# A nanobody against a transposase helix-turn-helix protein

A lone histidine sits among the leucines, valines and charged residues of a largely helical site on the target, a bacterial transposase putative helix-turn-helix domain-containing protein. The binder is a nanobody. Every structure and binding outcome here comes from computation rather than experiment.

Target sequence: MLKFSYKFRLYPNKTHLQKLESTLELSRELYNSALLHRISAWQKARYHVTYTEQANSLVEVKQVRPEFEEVHSQVLQDVLRRLDKNFRAFFRRLGNGEKPGFPRFKGRNWYKSFCYPQSGWQFLGDRKIQISKIGIIRVKVLVSMLLG

Starting nanobody: QVQLQESGGGLVAAGGSLRLSCAASGNRSGISIRGWYRQAPGKERELVASITFFSFEYYADSVKGRFTISRDNAKNTVYLAMASLKPEDTAVYYCAAGSYGRAGYSFGSSSAYAYWGQGTQVTVSS

The two are predicted to dock like this:
């Protein structure tokens, strides 16, 4: 079975752009907040915060900051998975005696993407994609690649 | 902009209890940490307790076990329940709100709190 990857250009309207930018900013904030949580828990209690604990806390995060309801839940979960992957990579390098890079807080210019890892999007045909919490956006194929 | 309003301070006998409240209003975008500081006469302002939107709670050693920080999301209000109060707890208590800034790897720096309330006096008599 062959796998393909497609790259599309989006043609968002003003409302789409506002929602896309808000999603990036909220994702960055969640990442940095989750990073601070792990650092603080280790510093104060020598406690390793897990992905599962942080993901389970998303319910309360949305209550405190209702803006996070405007982001698809799997997008938020993916933010926390990126952080977890960064910590796993850090500990692997440390255990291998390699030069470990500790996970860093992300400034606005360093957080430029988010991911719908499973659900929350659907091609509608006729050069349109439906993206949960964002809307229906016209697209144009730029590149298709055979991945193997 | 966020506006913070403390309430609940007052005079209490040693061993007594108080509950401080900090209501937040205005644009709360980007607020990810809320906390309580206190400042006694002639002393520097010190962090007493804080809570993040991941519900991680921090307490200064001097208040651990006696003070509890909590949050009511519907009212956008943070509380500091103070029990077993001592005369050395006498201070002006300030609520504060901030966001995770460019903290980097430095574990020696606290989160910077950008917004502060006017303060509420707590006086514990012996």
């Amino acid at each position: 079975m062959l796998k393909f990857s497609y790259k599309f250009r989006l043609y968002p309207n003003k409302t789409h752009l506002q929602k896309l930018e808000s999603t990036l900013e909220l994702s960055r904030e969640l990442y940095n907040s989750a990073l601070l949580h792990r650092i603080s828990a280790w510093q104060k209690a020598r406690y390793h915060v897990t992905y599962t604990e942080q993901a389970n806390s998303l319910v309360e995060v949305k209550q405190v900051r209702p803006e996070f309801e405007e982001v698809h839940s799997q997008v938020l979960q993916d933010v926390l998975r990126r952080l977890d992957k960064n910590f796993r990579a850090f500990f692997r390098r440390l255990g291998n005696g390699e030069k470990p890079g500790f996970p860093r807080f992300k400034g606005r210019n360093w957080y430029k993407s988010f991911c719908y890892p499973q659900s929350g999007w659907q091609f509608l045909g006729d050069r349109k994609i439906q993206i949960s919490k964002i809307g229906i956006i016209r697209v144009k194929v730029l590149v298709s690649m055979l991945l193997g | 902009q966020v506006q913070l309003q403390e309430s609940g301070g007052g005079l209490v006998a040693a061993g007594g209890s108080l509950r401080l409240s900090c209501a937040a209003s205005g644009n709360r975008s980007g607020i990810s940490i809320r906390g309580w500081y206190r400042q006694a006469p002639g002393k520097e302002r010190e962090l007493v307790a804080s809570i993040t939107f991941f519900s991680f709670e921090y307490y200064a050693d001097s208040v651990k076990g006696r003070f509890t920080i909590s949050r009511d999301n519907a009212k956008n209000t943070v509380y500091l329940a103070m029990a077993s109060l001592k005369p050395e707890d006498t201070a002006v208590y300030y609520c504060a709100a901030g966001s995770y800034g460019r903290a980097g790897y430095s574990f020696g720096s606290s989160s910077a709190y950008a917004y502060w309330g006017q303060g509420t006096q707590v006086t514990v008599s012996s």

Numbering runs sequentially along each chain, without an antibody scheme. At the start, the binder's CDR2 loop lies against the target's His37 and nearby hydrophobic residues, with CDR1, CDR3 and the framework adding contacts. All substitutions are in the binder, and each mutant is built from, and compared with, the best design so far.

## CDR3 beside the target's Leu36

Q: If you change Tyr100 to Phe, what outcome for binding would you anticipate?

A: A large predicted improvement. Tyr100 rests against the target's Asn32, Ser33 and Leu36, whereas Phe keeps only Leu36. Fewer contacts do not explain a gain, but a ring without a hydroxyl may better suit the leucine. Phe100 is carried forward.

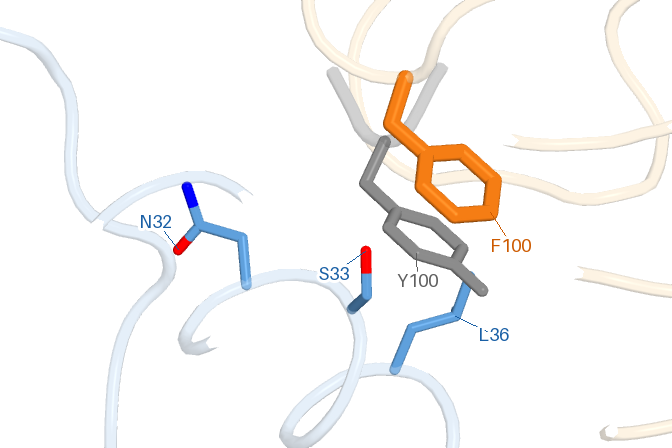
Tyr100 to Phe beside Asn32, Ser33 and Leu36, with the old side chain gray, the new one orange and target residues blue. In every panel, a dashed line is a polar contact in that particular model; the discussion ignores those that don't recur across predictions.

## CDR2 and neighboring CDR1

Q: What does Thr52 to Gly do to affinity?

A: It sharply lowers predicted affinity, leaving no reliable pose. Thr52 has no lasting target contact, so the cause may be indirect: glycine could loosen CDR2.

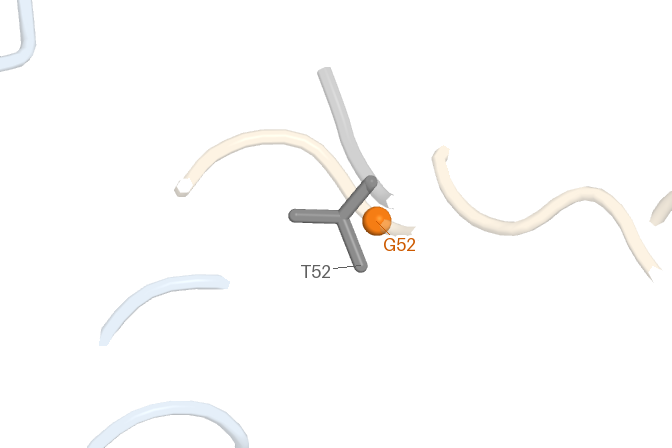
Thr52 to Gly, with no target residue close enough to draw.

Q: Does Glu57 to Thr damage the interface?

A: No, binding is predicted to hold. Neither side chain engages the target steadily, and Glu57 stays.

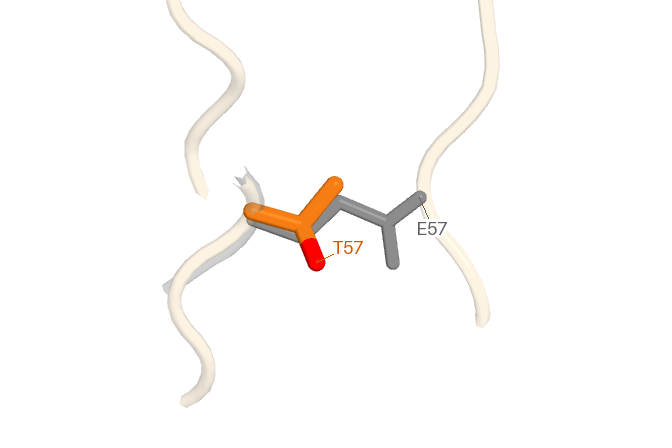
Glu57 to Thr, with no target residue within drawing range.

Q: Is the combination of Ser32 to Tyr, Phe53 to Tyr and Ser55 to Arg an upgrade?

A: No, it is a steep predicted downgrade, with no convincing placement. The serines it replaces hydrogen-bond to the target's Glu29 and Glu60, and Phe53 nestles among target residues including Leu30, Val61 and Phe68. Crowding is plausible, but no single substitution can be blamed.

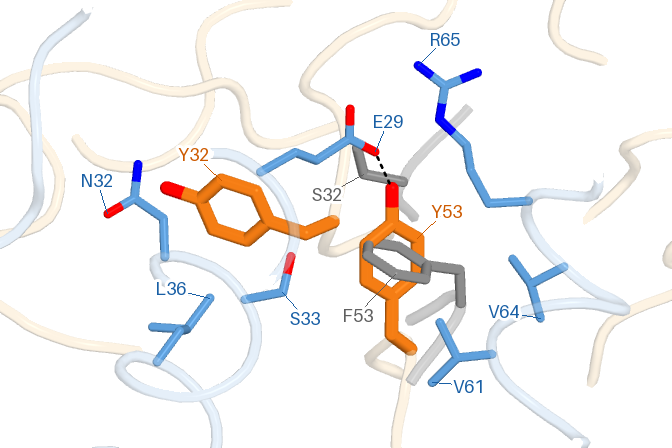
Phe53 to Tyr and Ser32 to Tyr near the target's Glu29, Ser33, Val61 and Arg65.

## CDR3 at the margins

Q: True or false: the Ala103 to Leu mutant binds less tightly than the best design so far.

A: True, it is predicted to bind far less tightly, and its position becomes uncertain. Ala103 has no steady partner on the target, so contacts do not explain this.

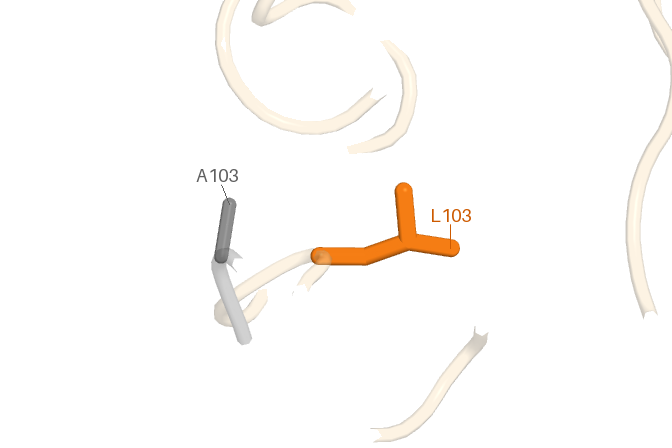
Ala103 to Leu laid onto the earlier pose, with no target residue close enough to draw.

Q: Does Gly108 to Leu bring about stronger binding?

A: No, modelled binding weakens greatly. Gly108 makes no steady contact, while Leu grazes the target's Lys44 and binder Phe107 gains contact with target Ser40. The loop may need glycine's flexibility or small size.

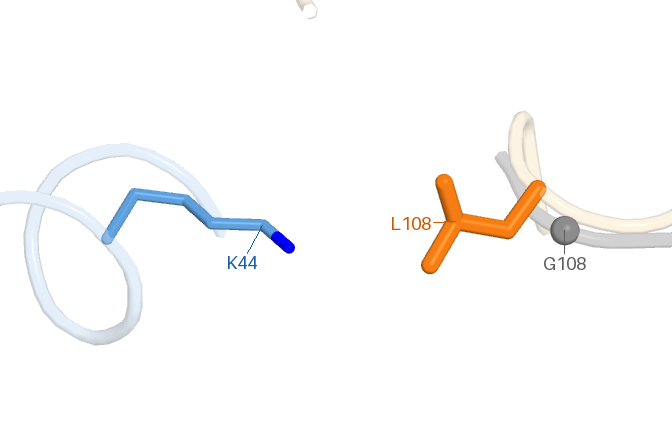
Gly108 to Leu beside the target's Lys44.

## CDR2 along the target's helices

Q: What would you anticipate from Gly30 to Glu, Phe53 to Met and Phe54 to His together?

A: A large predicted decline, without a dependable pose. Gly30 in CDR1 forms a backbone hydrogen bond to the target's Glu67, which a new acid might repel. Both replaced rings also cover hydrophobic surface, Phe54 reaching the target's Leu30, Ala34 and Leu80, so the cause is unresolved.

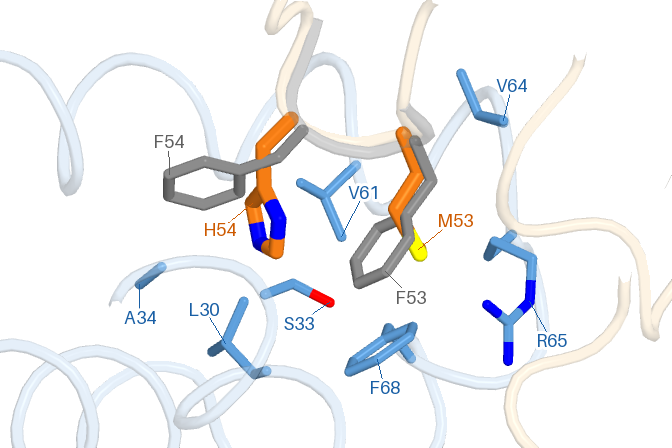
Phe54 to His and Phe53 to Met laid onto the earlier pose, near the target's Leu30, Ala34, Val61 and Phe68.

Q: What do Phe54 to Val, Ser55 to Leu and Tyr58 to Phe do to affinity?

A: They lower predicted affinity greatly, and no credible complex emerges. Leucine cannot supply Ser55's hydrogen bond to the target's Glu60, but the mutant also alters Phe54's packing and Tyr58, which leans on target Lys44. Any of these could matter.

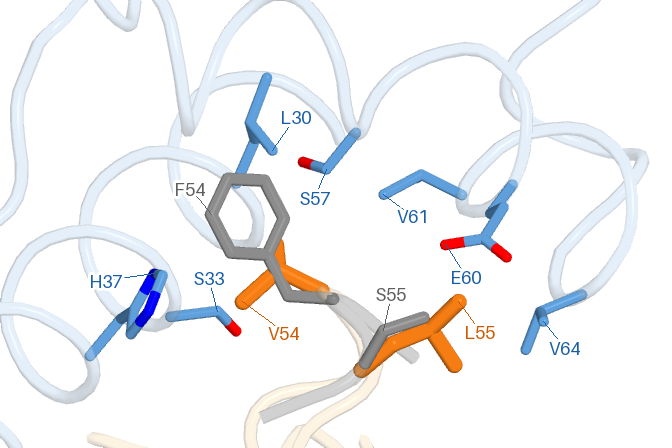
Phe54 to Val and Ser55 to Leu near the target's Leu30, His37, Glu60 and Val61.

Q: Does Phe56 to Arg damage the interface?

A: Yes, predicted binding suffers badly, with no settled pose. Phe56 lies against the target's His37 and Ser40. Target Lys44 is one helical turn further along, so a positive charge may be unwelcome.

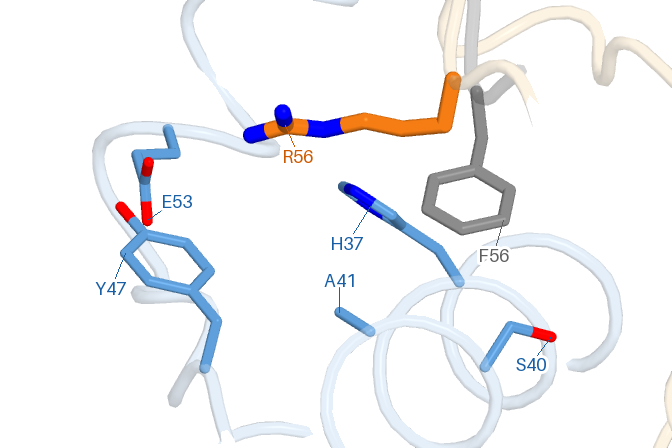
Phe56 to Arg near the target's His37, Ser40 and Ala41.

## Across the three loops

Q: Is combining Ser32 to Ala, Phe53 to Leu and Tyr105 to Arg an upgrade?

A: No, it is more of a predicted sidegrade, and is not kept. Ala32 loses the hydrogen bond to the target's Glu29, and Arg105 only brushes target Phe105, where Tyr105 packs. Leu53 still meets target Val61 and Phe68. The pose shifts and binder Gly30 bonds to target Glu29 instead of Glu67, perhaps compensating.

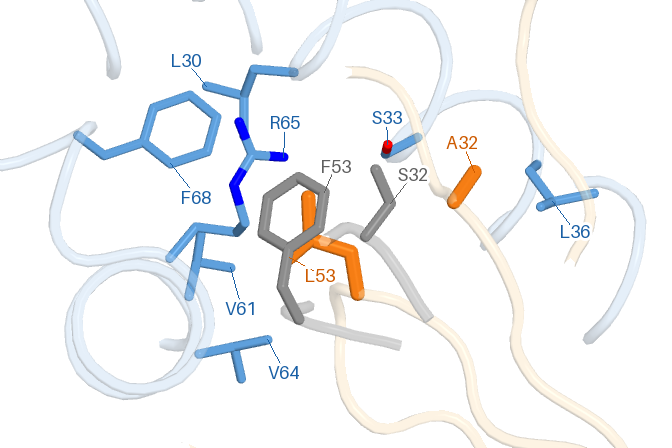
Phe53 to Leu and Ser32 to Ala near the target's Ser33, Leu36, Val61 and Phe68.

Q: True or false: the Phe107 to Arg mutant binds less tightly than the best design so far.

A: True, by a wide predicted margin, and it cannot be placed reliably. Phe107 in CDR3 rests on the target's Leu36, probably a poor partner for a charged group.

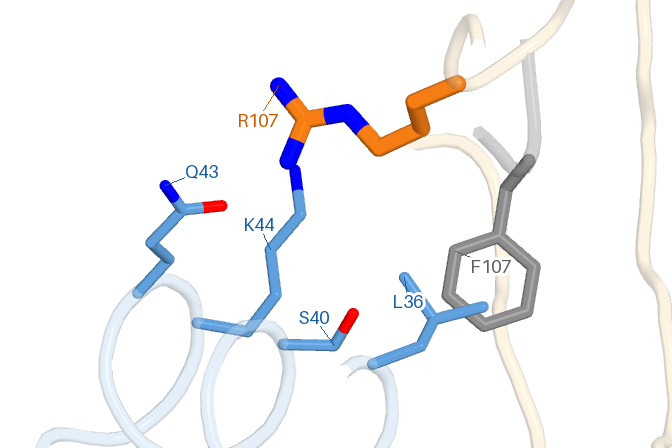
Phe107 to Arg laid onto the earlier pose, near the target's Leu36, Ser40 and Lys44.

Q: Does Ile31 to Tyr bring about stronger binding?

A: No, computed binding weakens markedly. Ile31 in CDR1 makes a backbone hydrogen bond to the target's Arg65, whereas Tyr only skims Val64 and Arg65. Despite some new contacts, binder Gly30 and Tyr105 also lose hydrogen bonds, suggesting that the ring disturbs the fit.

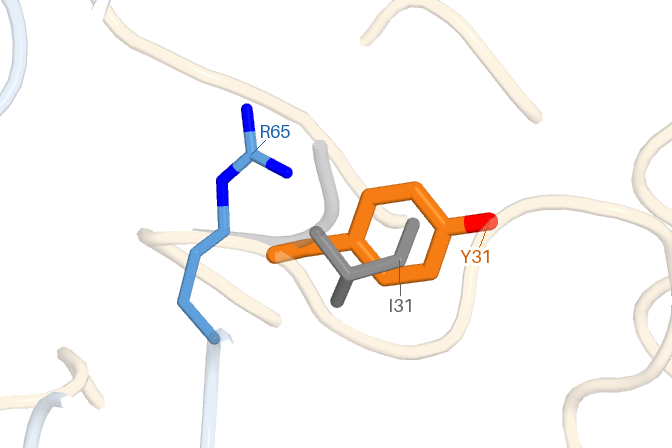
Ile31 to Tyr beside the target's Arg65.

Q: What would you anticipate from Ile31 to Met, Phe53 to Leu and Phe54 to Ile?

A: A large predicted decline. Met31 loses the backbone bond to the target's Arg65, and neither Leu53 nor Ile54 reaches target Leu30. The binder shifts, and its framework Arg71 and Asn73 let go of target Glu60. Staying hydrophobic is apparently not enough.

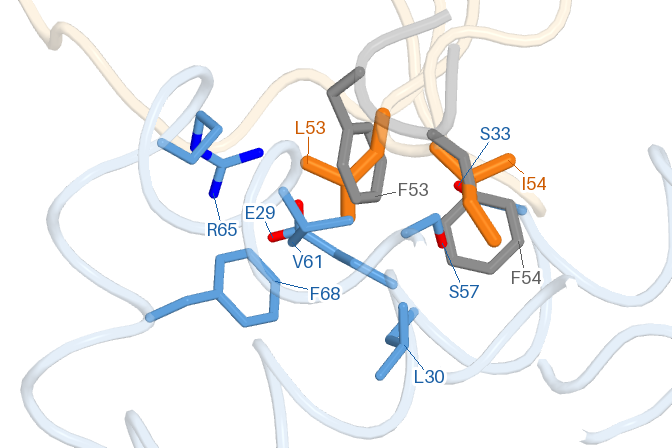
Phe54 to Ile and Phe53 to Leu near the target's Leu30, Val61, Arg65 and Phe68.

## The aromatic contacts of CDR3 and CDR2

Q: What does Phe100 to Thr do to affinity?

A: It lowers predicted affinity. Thr keeps contact with the target's Leu36 and hydrogen-bonds to Ser33, but binder Tyr105 loses its hold on target Asn32. With both Tyr and Thr trailing Phe, this position seems to prefer a nonpolar side chain.

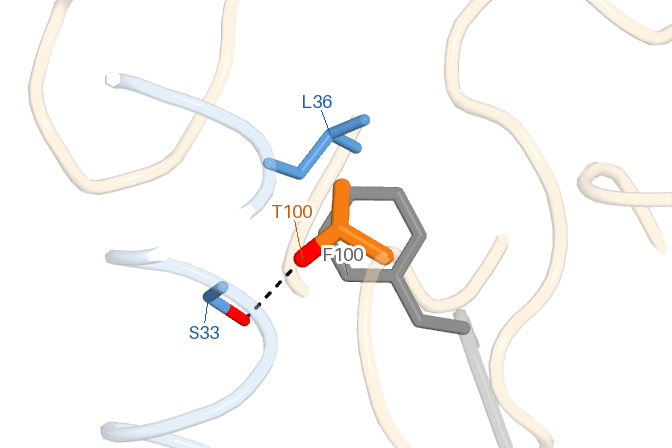
Phe100 to Thr beside the target's Ser33 and Leu36.

Q: Does Tyr105 to Arg alone damage the interface?

A: Yes, predicted binding suffers greatly. Tyr105 hydrogen-bonds to the target's Asn32 and packs against both it and Phe105, while Arg merely grazes Leu36. Its earlier tolerance alongside Ala32 and Leu53 suggests that the cost depends on context.

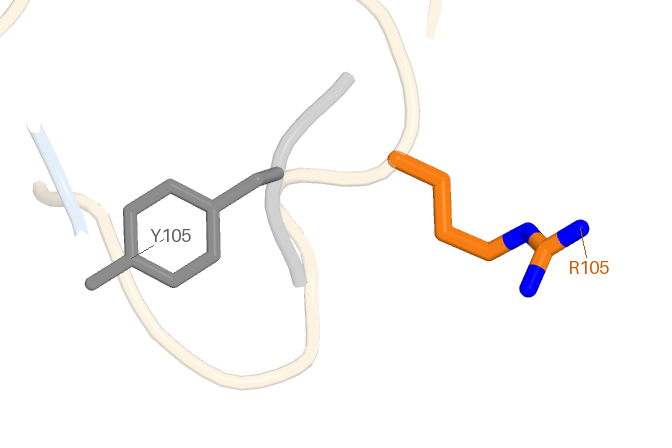
Tyr105 to Arg with the old binder laid onto the new pose and no target residue close enough to draw.

Q: Is Phe53 to Lys an upgrade?

A: No, it is a major predicted downgrade, with no trustworthy pose. Lysine would put a charge among the target's Leu30, Val61 and Phe68, and near Arg65, where the neutral ring probably fits better.

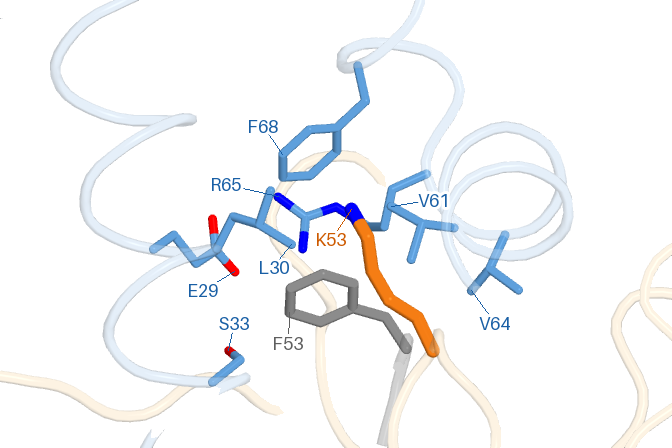
Phe53 to Lys laid onto the earlier pose, near the target's Leu30, Val61, Arg65 and Phe68.

Q: True or false: the Tyr105 to Met mutant binds less tightly than the best design so far.

A: True, it is predicted to bind much less tightly. Met still touches the target's Phe105 but loses Asn32, hydrogen bond included. Tyrosine's ring and hydroxyl seem to serve both partners in this pose.

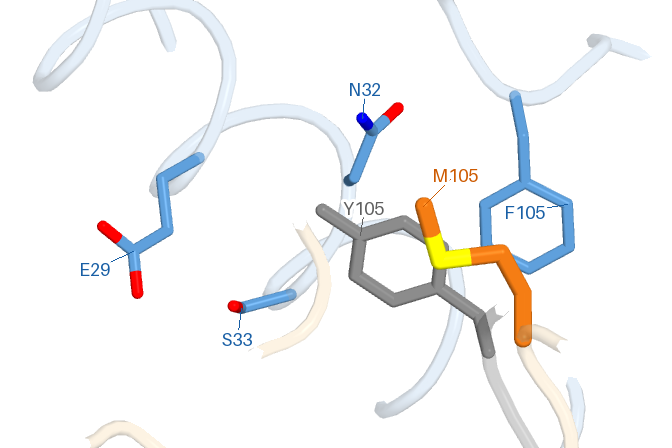
Tyr105 to Met near the target's Asn32 and Phe105.

## CDR1 and CDR2 at opposite ends of the site

Q: Do Ser29 to Arg, Phe54 to Thr and Phe56 to Glu bring about stronger binding?

A: Yes, much stronger binding is predicted, and all three are carried forward. Ser29 hydrogen-bonds to the target's Glu67; Arg29 instead lies along it, hydrogen-bonds to Ser22 and forms a salt bridge with Glu70. Thr54 trades broad packing for a hydrogen bond to target Ser33. Glu56 keeps the contacts with target His37 and Ser40, adding a hydrogen bond to Ser40 and a salt bridge with Lys44. Complementary charges plausibly help, though no substitution can be credited alone.

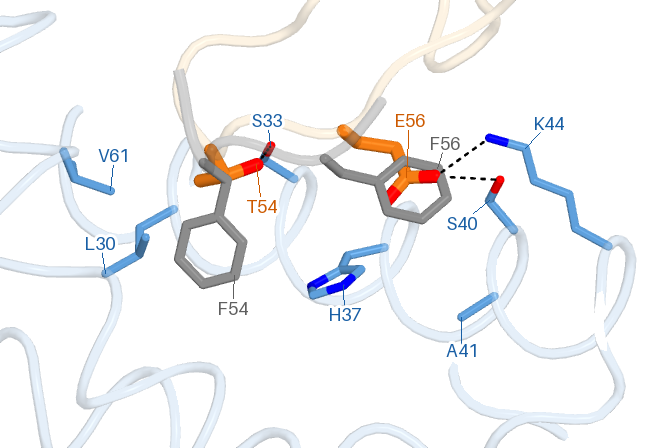
Phe54 to Thr and Phe56 to Glu near the target's Ser33, His37, Ser40 and Lys44.

## The whole interface

The best design overall carries Ser29 to Arg, Phe54 to Thr, Phe56 to Glu and Tyr100 to Phe. It has a confidently modelled interface and is predicted to bind far better than the starting nanobody.

Final sequence: QVQLQESGGGLVAAGGSLRLSCAASGNRRGISIRGWYRQAPGKERELVASITFTSEEYYADSVKGRFTISRDNAKNTVYLAMASLKPEDTAVYYCAAGSFGRAGYSFGSSSAYAYWGQGTQVTVSS

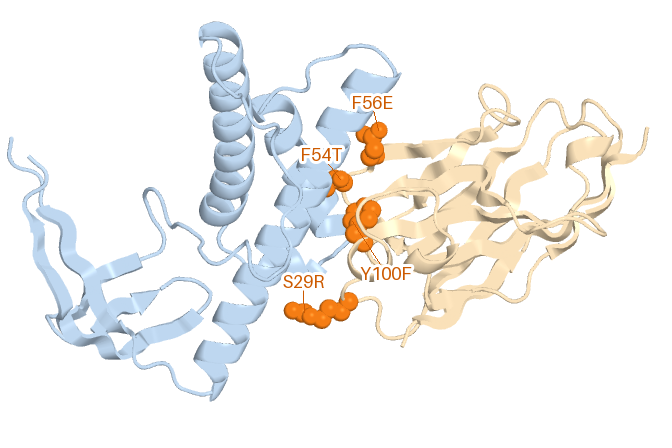
The final complex, with the target pale blue, the binder pale orange and side chains that differ from the start as orange spheres.

The predictions favor a hydrophobic core: binder Phe53 against the target's Leu30, Val61 and Phe68, and binder Phe100 and Phe107 on target Leu36. Binder Tyr105 offers both a ring for target Phe105 and hydrogen bonds to target Arg28 and Asn32.

Around that core, they favor matched polar partners. Binder Arg29 pairs with target Glu70, binder Glu56 with target Lys44, and binder Thr54 with target Ser33, though these were tested only together. Binder Ser55 and Arg71 hold target Glu60.

They disfavor positive charges at binder positions 53, 56 and 107, and tyrosine at 31. They also favor keeping Thr52, Ala103 and Gly108, which seem to matter even without steady target contacts.